# Tuning a nanobody against a plant glutaredoxin domain

The target is a glutaredoxin domain-containing protein from seed plants (Spermatophyta).

Target sequence: MGSMFSSPQFSKEQMEAALTKAKQIVSSNPVVVFSKTYCGYCTRVKKLLSQLGATFKVIELDRESDGDEVQAALLEWTKQRTVPNVFIGGEHVGGCDSVLEKHQQGKLLPMLKDAAAIPNNPAKV

Starting nanobody, numbered sequentially rather than by an antibody scheme: QVQLQESGGGLVQAGGSLKLSCTASGLLSDINAVGWFRQIARKKREFVASISLFLGTTNYLDSVKGRFIISRDDAKNTLYLQMNSLKPEDTAVYYCAASDWYGIVINERNYDYWGQGTQVTVSS

Predicted starting complex, target first:
Amino acid sequence: MGSMFSSPQFSKEQMEAALTKAKQIVSSNPVVVFSKTYCGYCTRVKKLLSQLGATFKVIELDRESDGDEVQAALLEWTKQRTVPNVFIGGEHVGGCDSVLEKHQQGKLLPMLKDAAAIPNNPAKV
Amino acid sequence: QVQLQESGGGLVQAGGSLKLSCTASGLLSDINAVGWFRQIARKKREFVASISLFLGTTNYLDSVKGRFIISRDDAKNTLYLQMNSLKPEDTAVYYCAASDWYGIVINERNYDYWGQGTQVTVSS
């Protein structure tokens, strides 16, 4: 993986398309986890969100044909290169450590509820 | 890309049981949750039960909890709904559905693939 002082890995058009895609995914879903299938920290975040009863979207960058472009776009947008890269309610939360810190502070569940990521009990219908 | 086919519906007397099956085929790697919905005549389709494939978490409509059991057989790519203690108000078309969302998925708009439905009729 090259440094930011290397020749550009992707064209301007590729970067713009990847950024537009990432922003649309984030704006269209209450919770988004950009992830890789082999990543242990990604698994920890998925488990925590699942245990809290959230409904969330996962984008496995290592399985997407444009995953490297999307990851590069996320770095430019959020200043975070790493996975997991987590958004709640359209806002960048960060990686595994950031999500766990929010949870330990008692802030994560309210953030999920404010984003409408915790389904209402269907039995009251 | 994903095809779902329900079976096992039919006519049953109140208090009886039925087991619905849903066989999945196609590109199954995209599926992270599966569930059952039902449409009672002249009403909106409603959530019945789901199972998250990541942790195996199940969720049920309260009126069926304790009577219905969702399960799966991964070797056969088959989802089941065991329906016990059936009541006339359980009469509906039952749909199998699949989703690429993680977690408890109860909103039908978040299910991307649907079967054609199977009729369950519970006589009094």
């Amino acid at each position: 993986m090259g440094s930011m002082f290397s020749s550009p890995q992707f064209s301007k058009e590729q970067m713009e398309a990847a950024l537009t895609k990432a922003k649309q995914i984030v704006s269209s879903n209450p919770v988004v986890v950009f992830s890789k299938t082999y990543c242990g920290y990604c698994t920890r975040v998925k488990k925590l969100l699942s245990q809290l009863g959230a409904t969330f979207k996962v984008i496995e960058l290592d399985r997407e044909s444009d995953g490297d472009e999307v990851q590069a776009a996320l770095l430019e947008w959020t200043k975070q290169r790493t996975v997991p890269n987590v958004f709640i309610g359209g806002e960048h939360v960060g990686g595994c450590d950031s999500v766990l810190e929010k949870h330990q502070q008692g802030k994560l569940l309210p953030m999920l509820k404010d984003a409408a990521a915790i389904p209402n009990n269907p039995a009251k219908v | 890309q994903v095809q779902l086919q329900e079976s096992g519906g039919g006519l049953v007397q109140a208090g009886g049981s039925l087991k619905l099956s849903c066989t999945a085929s196609g590109l199954l790697s995209d599926i992270n949750a599966v569930g059952w919905f039902r449409q009672i005549a002249r009403k909106k389709r409603e959530f019945v039960a789901s199972i998250s494939l990541f942790l195996g978490t199940t969720n049920y409509l309260d009126s069926v909890k304790g009577r219905f059991i969702i399960s799966r057989d991964d070797a056969k790519n088959t989802l089941y709904l065991q329906m016990n203690s059936l009541k006339p108000e359980d009469t509906a078309v039952y749909y199998c559905a699949a989703s690429d969302w993680y977690g408890i998925v109860i909103n039908e708009r978040n299910y991307d693939y649907w079967g054609q439905g199977t009729q369950v009729t519970v006589s009094s």

All structures and binding changes here are computed predictions, not measurements.

## Round 1: Gly103Gln

Is binding gained or reduced with Gly103Gln? Prediction: reduced.

Gly103, in the binder's CDR3 loop, only grazes target Ala54 and Phe56. With glutamine there, no reliable bound arrangement emerges. The loop may need glycine's small size or backbone flexibility, and the starting design remains the current lead.

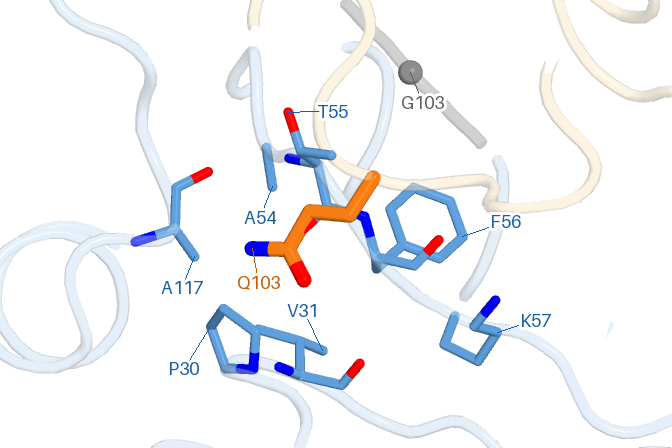
Gly103Gln overlaid on the earlier pose near target Ala54 and Phe56, with the old residue gray, the new one orange and target residues blue. The close-ups each come from a single predicted structure, whose polar contacts are dashed; a bond that most other predictions lack is treated as absent in the text.

## Round 2: Tyr102Leu

What is the net effect of Tyr102Leu on the current lead? Prediction: a loss in binding.

CDR3's Tyr102 forms a backbone-to-backbone hydrogen bond with target Phe56 and rests against Phe56 and Val58. The leucine variant cannot be placed with confidence. Leucine has the same backbone groups, so the tyrosine side chain probably helps hold them in position.

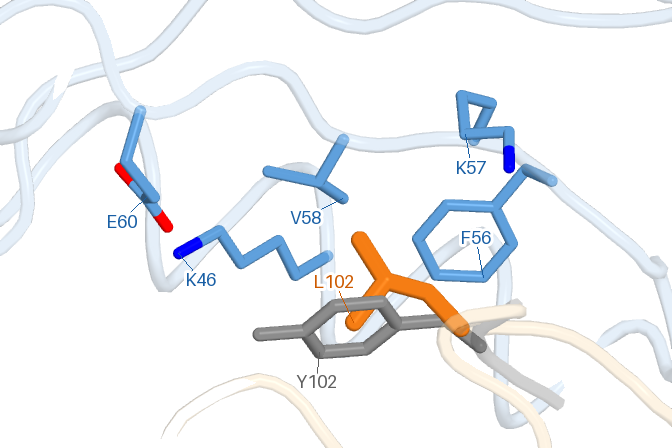
Tyr102Leu overlaid on the earlier pose beside target Phe56 and Val58.

## Round 3: Ile104Tyr

Would dropping Ile104Tyr mean missing a better binder? Prediction: no, binding declines.

Ile104 in CDR3 hydrogen-bonds through its backbone to target Thr55. With tyrosine, the binding geometry becomes uncertain, perhaps because a large ring fits poorly against this target loop.

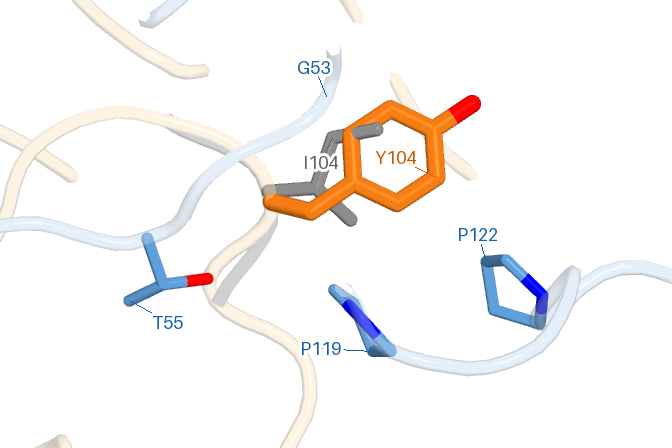
Ile104Tyr with target Gly53, Thr55, Pro119 and Pro122.

## Round 4: Trp101Met

Does Trp101Met lose or gain affinity relative to the current lead? Prediction: it gains a great deal.

CDR3's Trp101 lies across target Asn29, Pro30, Thr55, Phe56 and Lys57. Methionine gives up Asn29 and Pro30 but keeps the rest. Nearby, binder Ile104 gains a backbone-to-backbone hydrogen bond with target Ala54, and binder Val105 settles against target Thr55.

A slimmer, flexible side chain may let the whole loop seat better, even though it touches less of the target itself. Trp101Met is carried forward.

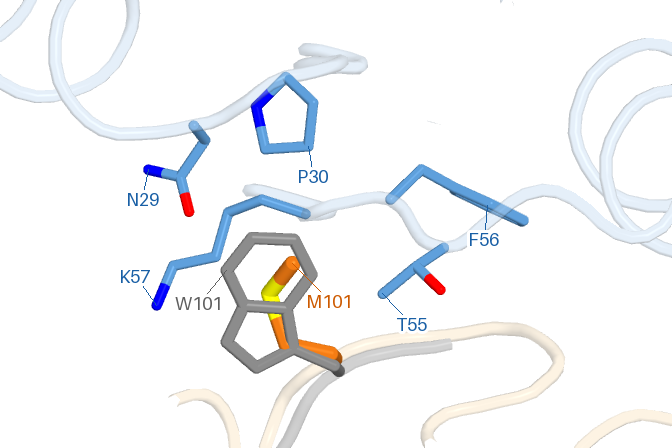
Trp101Met with target Asn29, Pro30, Thr55, Phe56 and Lys57.

## Round 5: Ser29Asp

True or false: the Ser29Asp variant binds less tightly than the current lead. Prediction: true, far less tightly.

Ser29 in CDR1 hydrogen-bonds to target Arg63 through both backbone and side chain. Aspartate looks like a natural partner for arginine, yet the variant yields no dependable complex. Its charge may be poorly placed, or repelled by the binder's neighboring Asp30.

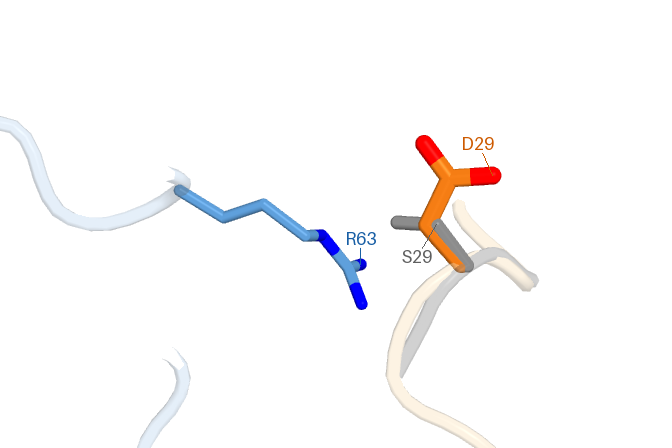
Ser29Asp overlaid on the earlier pose beside target Arg63.

## Round 6: Tyr102Leu

With Met101 now in the binder, does Tyr102Leu tighten binding? Prediction: no, binding is much weaker.

Tyr102 still pairs with the backbone of target Phe56 and leans on Phe56 and Val58, and leucine again leaves the docking uncertain. The change next door does not appear to relax this position's requirements.

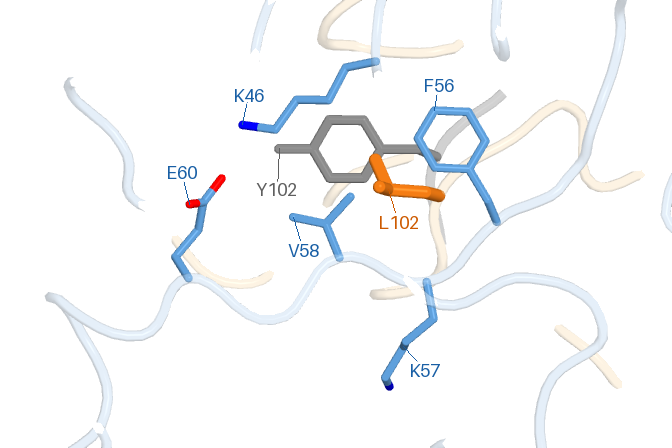
Tyr102Leu overlaid on the earlier pose near target Phe56, Lys57 and Val58.

## Round 7: Tyr102Ile

Does binding rise or fall with Tyr102Ile? Prediction: it falls sharply.

Tyrosine's hold on target Phe56 and Val58 gives way to a complex with no trustworthy geometry. Isoleucine, like leucine, is nonpolar and lacks a ring, which suggests that hydrophobicity alone is not enough here.

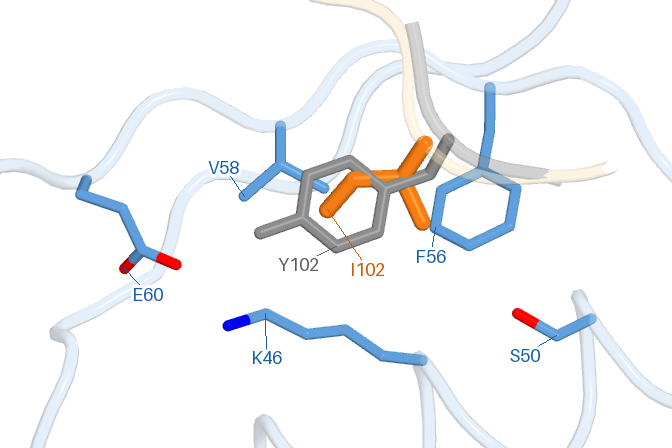
Tyr102Ile overlaid on the earlier pose near target Lys46, Phe56 and Val58.

## Round 8: Phe54Leu

What does Phe54Leu do to binding overall? Prediction: it causes a large net loss.

Phe54 in CDR2 lies against Lys46 and Lys47 on a target helix. Although lysine ends in a charge, its long hydrocarbon stem can support an aromatic ring. The leucine variant has no clear placement, possibly because it covers those stems less well.

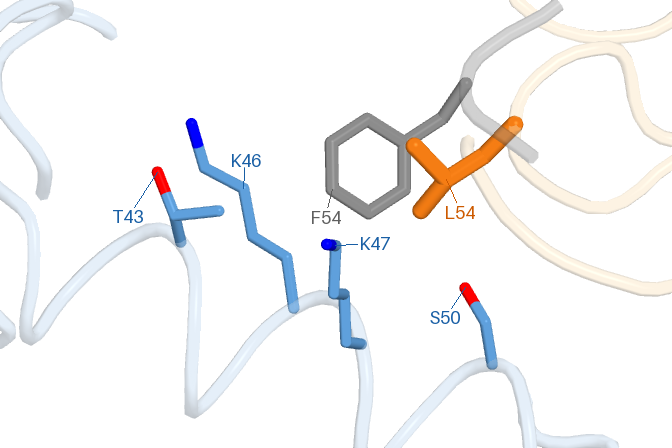
Phe54Leu with target Thr43, Lys46, Lys47 and Ser50.

## Round 9: Phe54Asp

If Phe54Asp were set aside, would a better binder be missed? Prediction: no, binding drops steeply.

A negative charge near target Lys46 and Lys47 might seem attractive, but aspartate loses the ring's packing and makes no lasting target contact. Together with the leucine result, this suggests the patch favors a broad ring over an opposite charge.

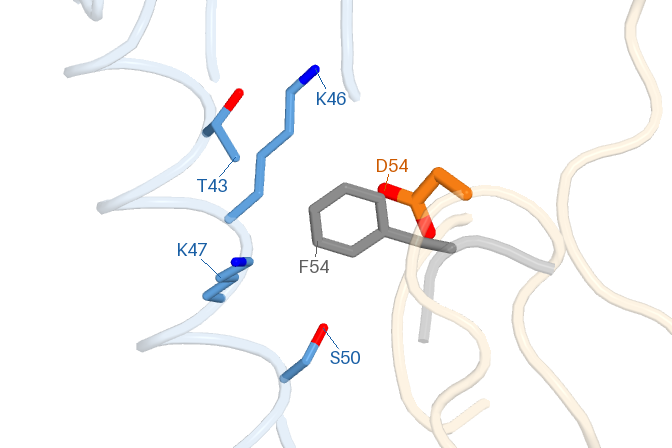
Phe54Asp with target Thr43, Lys46, Lys47 and Ser50.

## Round 10: Tyr102Thr

Compared with the current lead, does Tyr102Thr gain or lose affinity? Prediction: it loses a great deal.

Threonine preserves the backbone hydrogen bond and packing with target Phe56 but no longer reaches Val58, on a target strand. The backbone pairing seems insufficient without the rest of what tyrosine supplies.

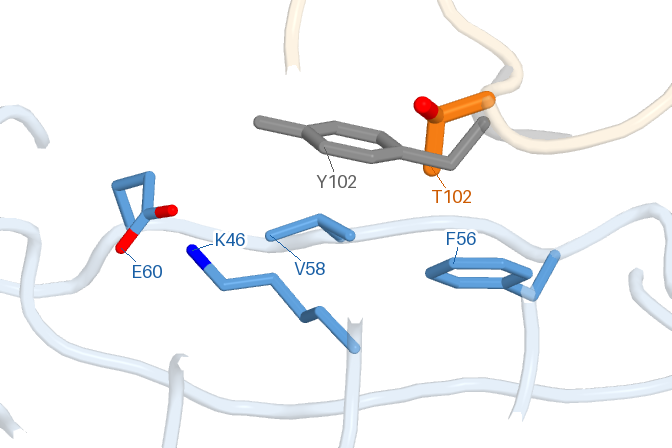
Tyr102Thr with target Lys46, Phe56, Val58 and Glu60.

## Round 11: Ile104Leu

True or false: Ile104Leu weakens the current lead's binding. Prediction: true, by a wide margin.

Binder Ile104 now touches target Gly53 and Pro119, while its backbone hydrogen-bonds to target Ala54 and Thr55. Leucine is the same size, yet gives no convincing bound structure. Isoleucine branches closer to the backbone, which may help restrain the loop's shape.

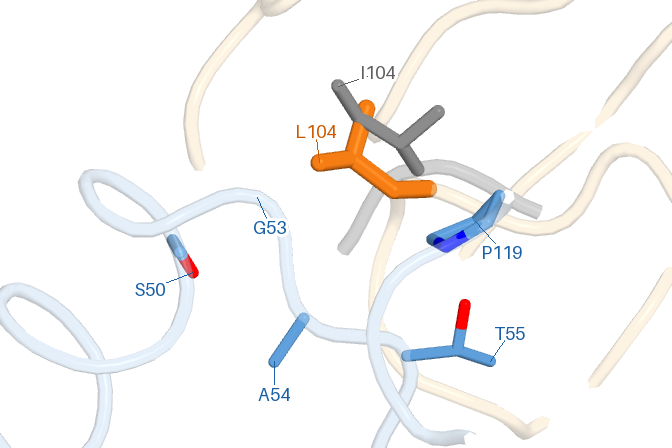
Ile104Leu overlaid on the earlier pose near target Gly53, Ala54, Thr55 and Pro119.

## Round 12: Ser29Ile

Does the Ser29Ile variant bind more tightly than the current lead? Prediction: yes, it does.

This CDR1 position trades its hydrogen bonds to target Arg63 for packing against the same residue. Surface hydrogen bonds compete with water, so covering part of the arginine with a nonpolar group may be worth more than what serine or aspartate offers. Ser29Ile joins Trp101Met in the current lead.

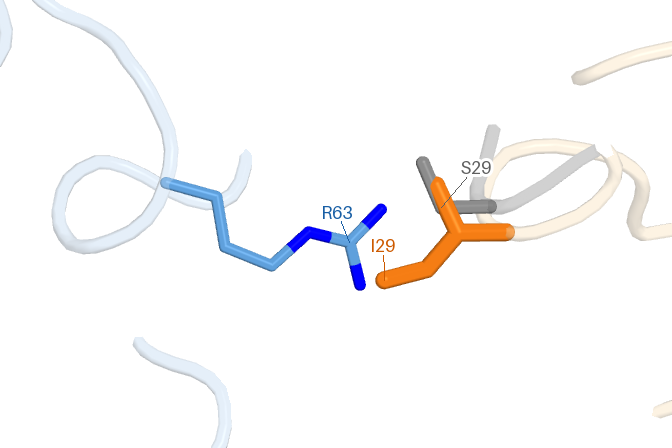
Ser29Ile beside target Arg63.

## Round 13: Ile104Pro

Is binding gained or reduced with Ile104Pro? Prediction: gained.

Proline has no backbone NH to donate, and the hydrogen bond with target Ala54 disappears, as does binder Val105's packing against target Thr55. However, Pro104 keeps the backbone bond to Thr55 and the contact with target Pro119, and also meets target Gly53.

Its ring may fix the loop in a suitable shape, which would fit the poorer predictions for the less constraining leucine and tyrosine. Ile104Pro is carried forward.

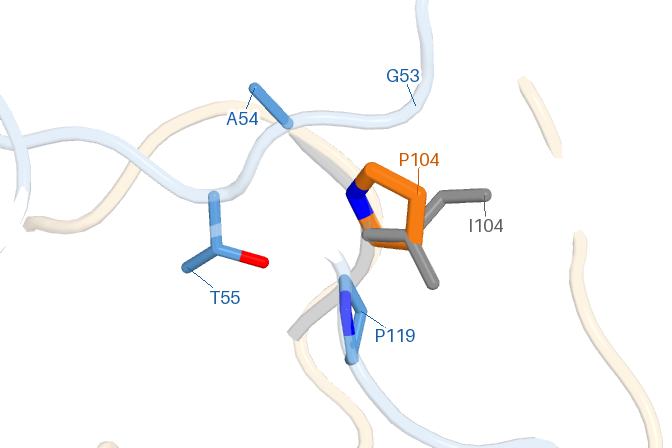
Ile104Pro with target Gly53, Ala54, Thr55 and Pro119.

## Round 14: Tyr102Phe

What is the net effect of giving the current lead Tyr102Phe? Prediction: a large loss in binding.

Phenylalanine retains tyrosine's backbone bond to target Phe56 and its packing with Phe56 and Val58, and adds contact with target Lys46. The only chemical difference is the missing hydroxyl, and the contacts do not explain why it matters so much.

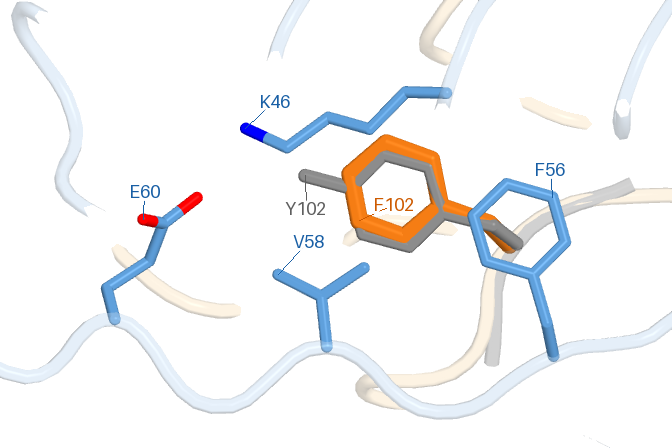
Tyr102Phe with target Lys46, Phe56, Val58 and Glu60.

## Round 15: Asn110Gln

Would skipping Asn110Gln mean overlooking a better binder? Prediction: no, it binds about the same.

Asn110 in CDR3 only brushes target Thr55, and the longer glutamine does likewise. Swapping similar amides at the interface's edge appears to matter little, so the current lead stays.

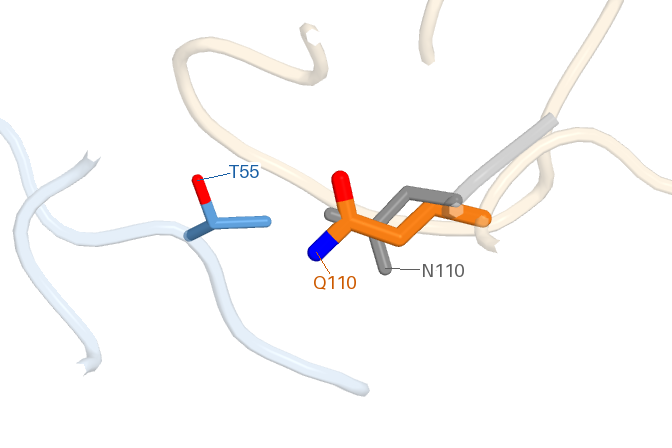
Asn110Gln beside target Thr55.

## Round 16: Val105Ile

Does Val105Ile raise or lower affinity relative to the current lead? Prediction: it lowers it.

CDR3's Val105 now makes only glancing contact with target Thr55, whereas isoleucine packs against it. That added contact does not account for the loss, though the extra bulk could disturb the loop. Valine stays.

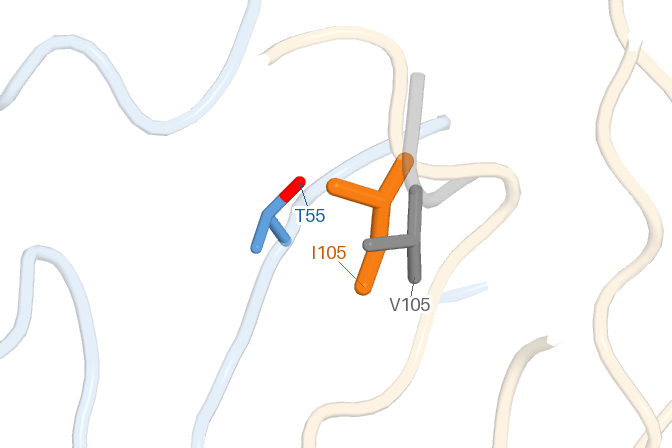
Val105Ile beside target Thr55.

## The best design

The best design is Ser29Ile + Trp101Met + Ile104Pro. It is predicted to bind far better than the starting nanobody, and its interface is modelled with confidence.

Final sequence: QVQLQESGGGLVQAGGSLKLSCTASGLLIDINAVGWFRQIARKKREFVASISLFLGTTNYLDSVKGRFIISRDDAKNTLYLQMNSLKPEDTAVYYCAASDMYGPVINERNYDYWGQGTQVTVSS

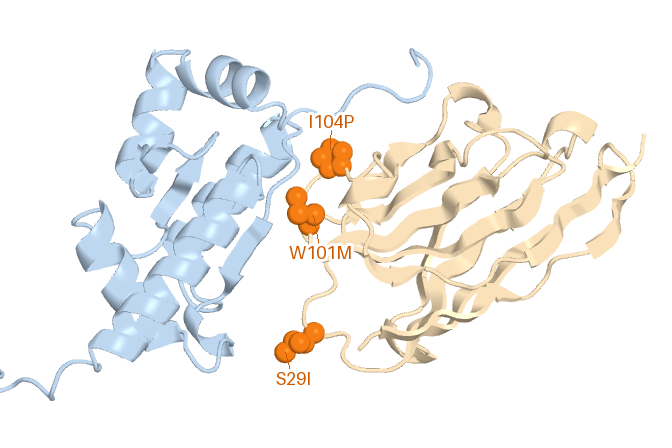
The final complex, with the target pale blue, the binder pale orange and the side chains of Ser29Ile + Trp101Met + Ile104Pro as orange spheres.

## What this target wants from a binder

The predictions favor a CDR3 fitted closely along the target from Gly53 to Val58. On the binder, that means flexible methionine rather than tryptophan at 101, tyrosine at 102, glycine rather than glutamine at 103, rigid proline at 104 and valine rather than isoleucine at 105. Tyr102 pairs with the backbone of target Phe56, and every replacement tried lowers predicted binding, even phenylalanine.

Outside CDR3, the predictions favor nonpolar packing against positively charged helix residues: binder Phe54 on target Lys46 and Lys47, and binder Ile29 on target Arg63.

Other modelled contacts were never varied, so their importance is untested. Binder Asp30 and Asp100 form salt bridges with target Arg63 and Lys57, respectively. Binder Phe47, Leu61 and Ile106 gather around target Pro122, while binder Leu55 meets target Ser50 and binder Asp62 meets target Ala123.

The predictions argue against aspartate at binder positions 29 and 54 despite the nearby positive charges, against leucine at 54, and against leucine or tyrosine at 104. Overall, they appear to favor a well-seated loop over simply adding bulk or contacts.